Mutating a minibinder against the anti-sigma F factor antagonist

The target was the anti-sigma F factor antagonist from Bacillota.

Target sequence: MNYKEERPMSLTYEIKHRNMVVRLDAEIDHHHAEEIRDKLDQLIDMNSIKVLIFDFSNTVFMDSSGIGVIMGRYRKMKQMGGDVGLIHVNDHIQRVLKLSGIYRLVKNYESIQDAIKRLV

Starting minibinder, 87 residues: SRAARERERRERVADIISWLQDLIDEYKRAEASGDLTAERARELRKRFSFVYSFFYRNYYPPLARSPESSKVDEIESLRARFRELSQ

Predicted structure:
Amino acid sequence: MNYKEERPMSLTYEIKHRNMVVRLDAEIDHHHAEEIRDKLDQLIDMNSIKVLIFDFSNTVFMDSSGIGVIMGRYRKMKQMGGDVGLIHVNDHIQRVLKLSGIYRLVKNYESIQDAIKRLV
Amino acid sequence: SRAARERERRERVADIISWLQDLIDEYKRAEASGDLTAERARELRKRFSFVYSFFYRNYYPPLARSPESSKVDEIESLRARFRELSQ
């Protein structure tokens, strides 16, 4: 009966109304990409998420599979009439995201509040 | 437009070159200062490999057949330098 439990999860999340904030782990690789996709898709569908926010506070490395997770969720959210935002992007992740072309489609915001205010 | 796509490609290739050079410089600095742990070296090799692989998949074919094919040589030179440095 431990509500304080260490778990080997690739992400943590918080849902408030129809807004979901997802914090990814330190490294996003191909071993966990499918699990992340499936979990996010389940949560989006079950909660009719309108705004999805990726929080990179804890993320220090991301490869092409991580880029794919973000792009796939962007397409899904747009098909559902929703939107995607990014927050807490450090210099290294910024370079990954810029190189991938994600910024043509998705914006980086200063905070969860800022992202919700502009996207909702 | 075609011109906008070409400008963007040149910008991305320039970003890639800058990033690869920054990783080489970071490796050199860490080595010189005694801060290059095995874990740090592995991380820098992983980042370098990602950037190079991204370049190869997305920009190598169009760049190699363009007037800017010398940028391919520049990137391959950076790859060779990093391999020698990190071996």

All structures and effects on binding described here were computed, and none was tested experimentally.

The first round put leucine in place of Trp19, in the binder's first helix, and was predicted to bind far worse than the starting design. The tryptophan had rested against the target's His92, Arg95, Val96 and Leu99. Leucine covers less surface, which may explain why the variant could not be placed reliably on the target.

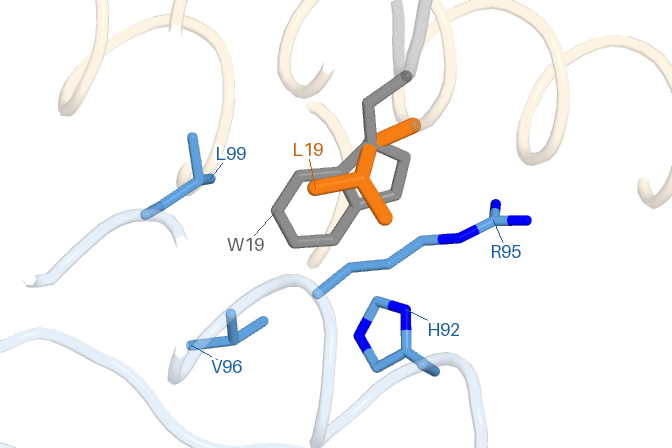
Leucine in place of Trp19 near the target's His92, Arg95, Val96 and Leu99, with the old side chain gray, the new one orange and target residues blue. These views use one predicted model apiece and draw its polar contacts as dashes; the text follows the consensus of the predictions, so the two can differ.

Round two tried asparagine in place of Arg47, in the binder's second helix, which presumably made binding inferior to that of the starting design. The arginine had hydrogen-bonded to the target's His92 and Val60 backbone. Asparagine is shorter and uncharged and may not have reached them, though its binding position remained uncertain.

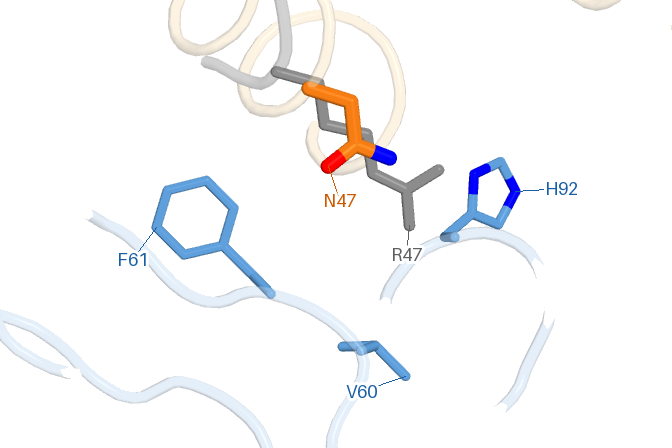
Asparagine in place of Arg47, with the target's Val60, Phe61 and His92.

In round three, with aspartate in place of Ser18 and lysine in place of Arg47, predicted recognition of the target improved over the starting design. Both mutations were kept. Asp18, in the first helix, only grazed the target's Arg95, as serine had, although their opposite charges might attract. Lys47 still lay against the target's His92 but lacked arginine's hydrogen bonds. These contacts did not explain the gain, and neither mutation could be credited alone.

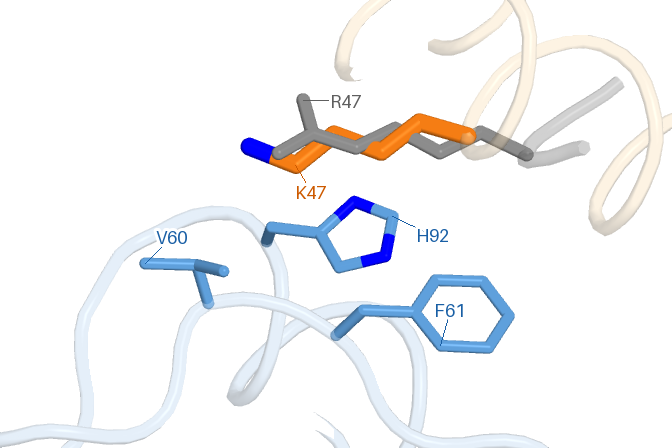
Lysine in place of Arg47, with the target's Val60, Phe61 and His92.

Round four again put leucine in place of Trp19, and by the model's account this likely diminished binding greatly relative to the best design so far. No dependable complex emerged. Here too, the broad ring spanning the target's His92, Arg95, Val96 and Leu99 seemed hard to spare.

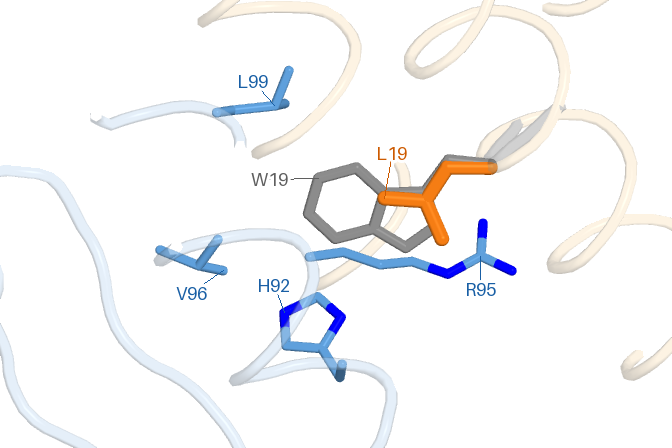
Leucine in place of Trp19, overlaid on the earlier design's pose, with the target's His92, Arg95, Val96 and Leu99.

Round five, isoleucine in place of Lys47, gave a far worse prediction than the best design so far. The model could not settle on a binding position. A stiff, branched side chain perhaps could not lie along the target's His92 as flexible lysine had.

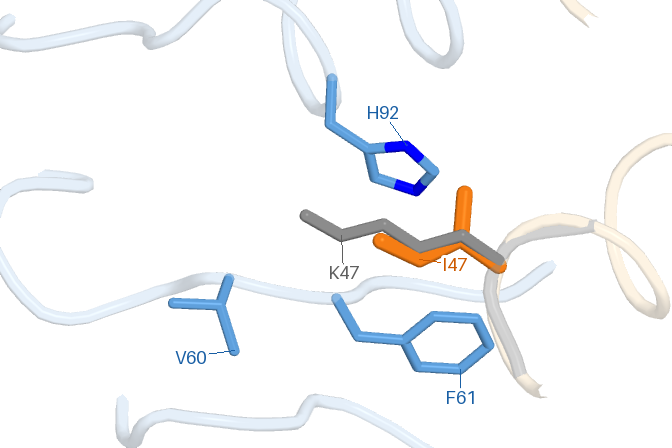
Isoleucine in place of Lys47, overlaid on the earlier design's pose, with the target's Val60, Phe61 and His92.

Round six put isoleucine in place of Glu43, in the second helix, which presumably made the binder far superior to the best design so far. The mutation was kept. Glutamate had only brushed the target's Val60, whereas isoleucine nestled against both Val60 and Glu27. It probably helped by covering nonpolar surface and removing a negative charge near an acidic residue, even though the binder's Glu39 now came close to that same Glu27.

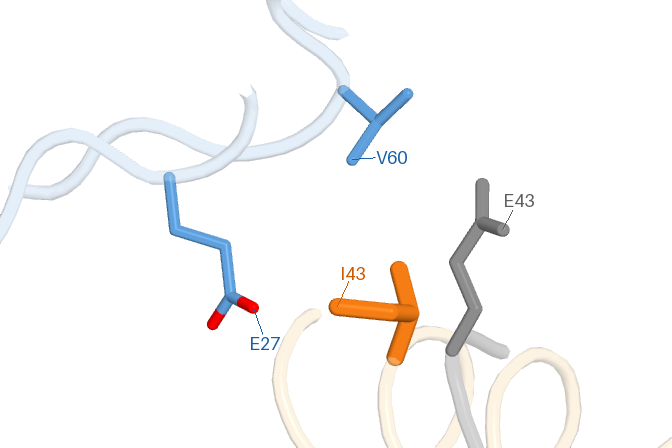
Isoleucine in place of Glu43, with the target's Glu27 and Val60.

In round seven, with lysine in place of Arg12 and leucine in place of Trp19, modeled recognition was better than in the best design so far. Both mutations were kept. Arg12, in the first helix, had touched the target's Leu99 but sat near the like-charged Arg104. Lys12 retained the contact, avoided that close approach and hydrogen-bonded to the backbone of the target's Lys98 and Leu99.

Leu19 touched the target's His92 and Arg95, giving up Val96 and Leu99. Elsewhere, the binder's Phe50 gained the target's Ser64, while Lys47 lost contacts it had acquired with the target's Val60 and Phe61. Leucine had fared badly twice, so Lys12 or Ile43 may have made it tolerable, but the paired mutations could not be separated.

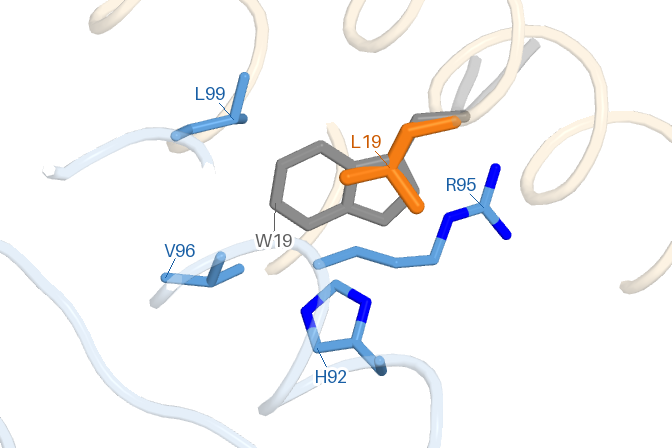
Leucine in place of Trp19, with the target's His92, Arg95, Val96 and Leu99.

Round eight tried valine in place of Lys47, which the model suggested would weaken binding greatly against the best design so far. Valine touched the target's Phe61 as well as His92, and the binder's Leu23 and Glu26 made new contacts. However, the binder's Asp15 lost its salt bridge to the target's Lys98, while Lys12 and Leu19 slipped off the target's Leu99 and His92, respectively. A short side chain here seemingly unsettled the neighboring helix.

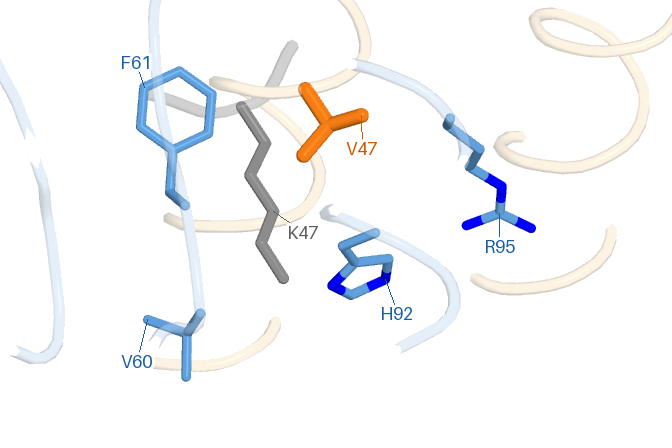
Valine in place of Lys47, with the target's Val60, Phe61, His92 and Arg95.

Round nine, glutamine in place of Lys46 in the second helix, was computed to be far worse than the best design so far. The lysine had formed salt bridges with the target's Glu27 and Asp29 while leaning on Phe61. Neutral glutamine cannot form salt bridges, a plausible reason why no convincing complex was found.

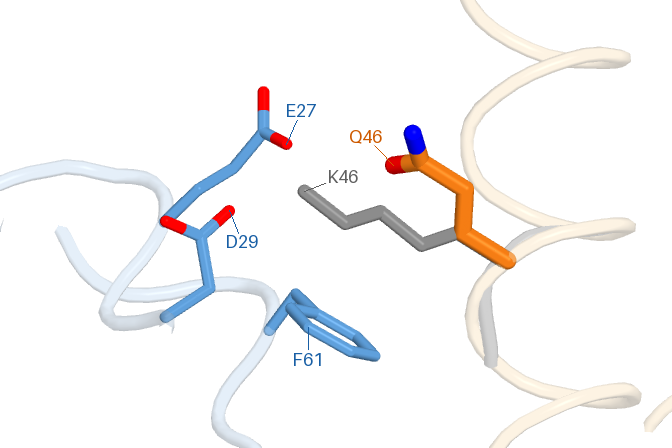
Glutamine in place of Lys46, overlaid on the earlier design's pose, with the target's Glu27, Asp29 and Phe61.

Round ten combined arginine in place of Lys47 with phenylalanine in place of Tyr59, presumably leaving binding about on par with the best design so far. Neither was kept. Arg47 stayed against the target's His92 and hydrogen-bonded to its Val60 backbone, but the binder's Lys12 lost its bond to the target's Lys98. Position 59, in the second helix, made no lasting target contact with either ring.

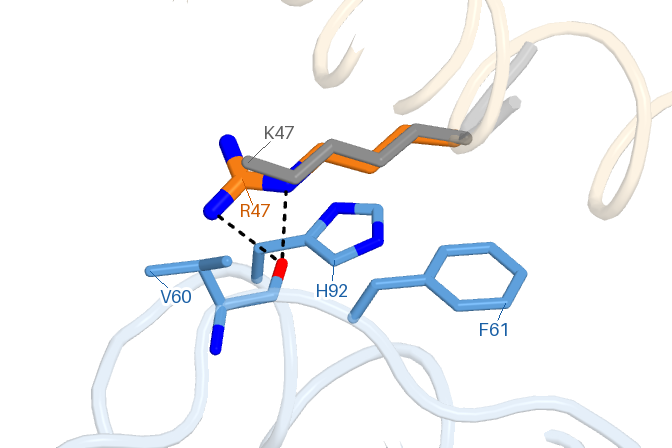
Arginine in place of Lys47, with the target's Val60, Phe61 and His92.

In round eleven, with tyrosine in place of both Ile43 and Lys46, predicted recognition was far poorer than in the best design so far. The variant had no trustworthy placement. Bulky rings may have crowded the target's Val60 and Phe61, and the charge that paired with its Glu27 and Asp29 was gone. Either mutation could have been responsible.

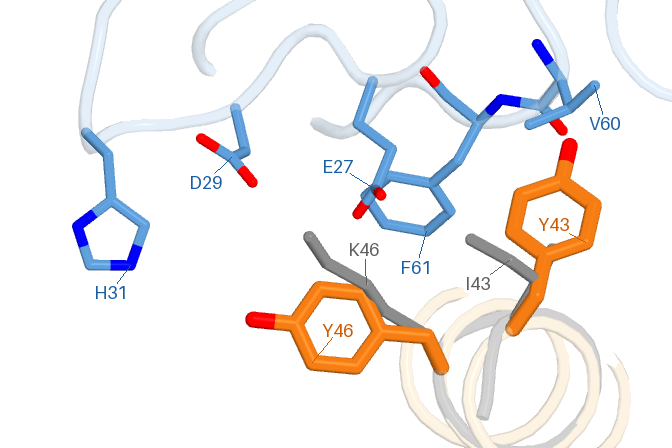
Tyrosines in place of Ile43 and Lys46, overlaid on the earlier design's pose, with the target's Glu27, Asp29, His31, Val60 and Phe61.

Round twelve put tryptophan in place of both Asp18 and Leu19, and according to the model this likely reduced binding greatly from the best design so far. Trp18 lay against the target's Arg95, and Trp19 regained its Val96 and Leu99. Yet the binder shifted, separating Lys12 from the target's Leu99 and Phe50 from the target's Ser64. The added bulk may have cost more than it supplied, though neither ring could be blamed alone.

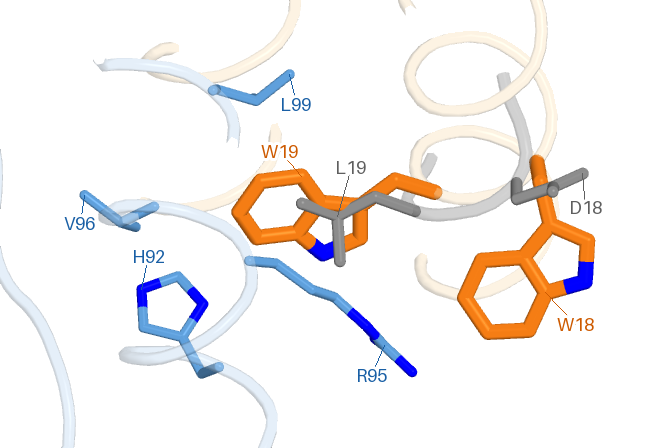
Tryptophans in place of Asp18 and Leu19, with the target's His92, Arg95, Val96 and Leu99.

Round thirteen, lysine in place of Glu8 plus alanine in place of Ile43, came out far worse in prediction than the best design so far. The binding arrangement was unresolved. Glu8, in the first helix, had no persistent target contact by then, so the loss of isoleucine's cover over the target's Glu27 and Val60 was the likelier cause, although it was not isolated.

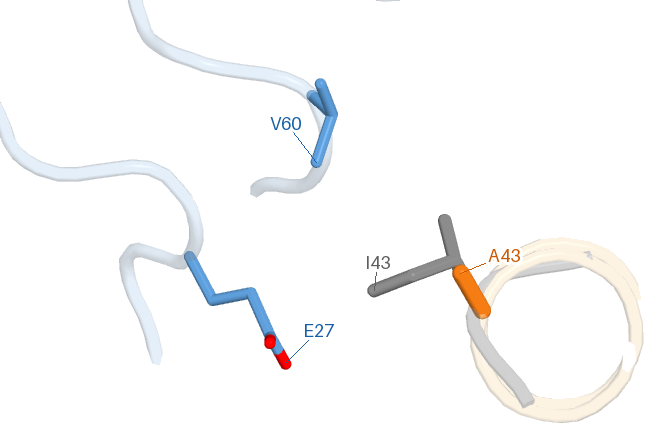
Alanine in place of Ile43, overlaid on the earlier design's pose, with the target's Glu27 and Val60.

Round fourteen paired glutamine in place of Lys12 with glutamate in place of Lys46, presumably making binding far inferior to that of the best design so far. The binder docked differently, with Gln12 against the target's Gly68 and Glu46 just skimming its Arg104. Repulsion from the target's Glu27 and Asp29 could have driven the move, as could the loss of Lys12's hydrogen bonds.

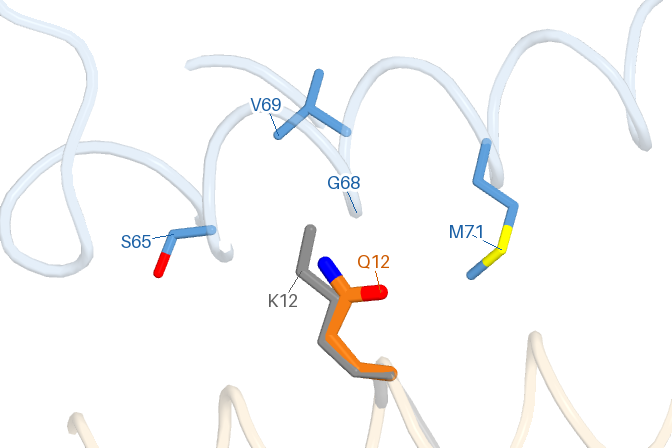
Glutamine in place of Lys12, with the old binder overlaid on the new pose, near the target's Ser65, Gly68, Val69 and Met71.

In round fifteen, with phenylalanine in place of Asp15 in the first helix, computed recognition was much poorer than in the best design so far. The ring touched the target's Arg95, Lys98 and Leu99 but sacrificed the salt bridge to Lys98. The binder's Lys12 and Leu19 also lost their packing against the target's Leu99 and His92, respectively. This positively charged stretch apparently preferred a small acid.

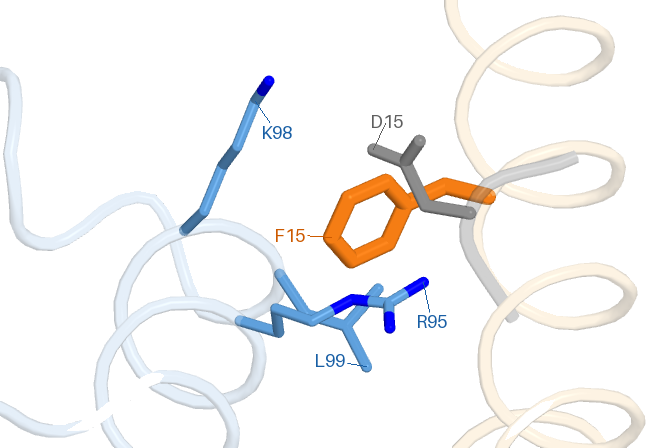
Phenylalanine in place of Asp15, with the target's Arg95, Lys98 and Leu99.

Round sixteen tried arginine in place of Lys47 alone, which the model indicated had little effect on binding relative to the best design so far. It was not kept. As in round ten, arginine added a hydrogen bond to the target's Val60 backbone, and the binder's Leu23 reached the target's His92. Either long, basic side chain seemed adequate, and the earlier Phe59 had probably mattered little.

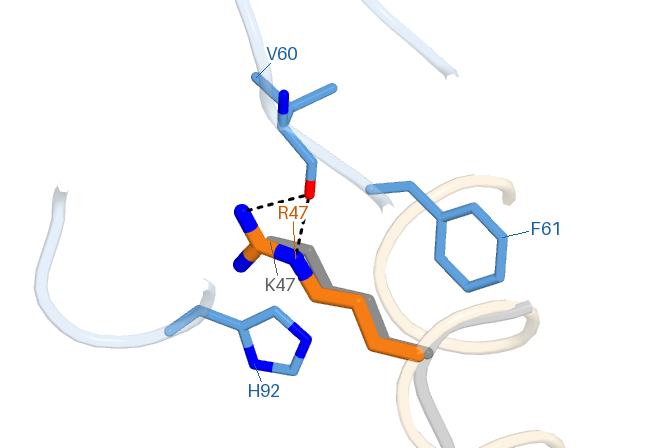
Arginine in place of Lys47, with the target's Val60, Phe61 and His92.

The best design overall came from round seven and carried Lys12, Asp18, Leu19, Ile43 and Lys47. It was predicted to bind far better than the starting design, with a confidently modeled interface.

Final sequence: SRAARERERREKVADIIDLLQDLIDEYKRAEASGDLTAERARILRKKFSFVYSFFYRNYYPPLARSPESSKVDEIESLRARFRELSQ

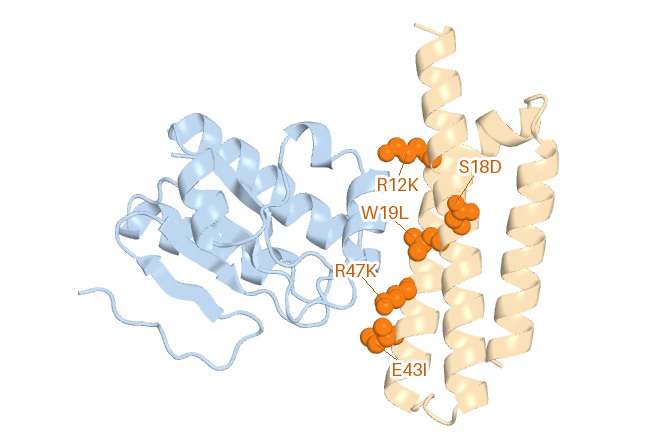
The whole final complex, with the target pale blue, the binder pale orange and side chains differing from the start as orange spheres.

The predictions favored a binder matching two oppositely charged regions of the target. Facing the target's acidic Glu27 and Asp29, they favored positive Lys46, supported by Arg42's salt bridge to Glu27, and nonpolar Ile43 over the target's Val60. Facing the target's basic Lys98 and Arg95, the preferred design offered Asp15 and Asp22, with Lys12 bonding to the backbone nearby. Position 47 needed a long, basic side chain against the target's His92.

Nonpolar contacts completed the modeled interface: the binder's Phe50 met the target's Phe61, Asp63, Ser64 and Val96, and its Ile16 and Phe54 met Leu99, though these binder positions were never varied. Leucine at 19 served only alongside Lys12 and Ile43. The predictions argued against removing the charge at 15 or 46, short or branched residues at 47, and paired bulky rings at 18 and 19 or at 43 and 46.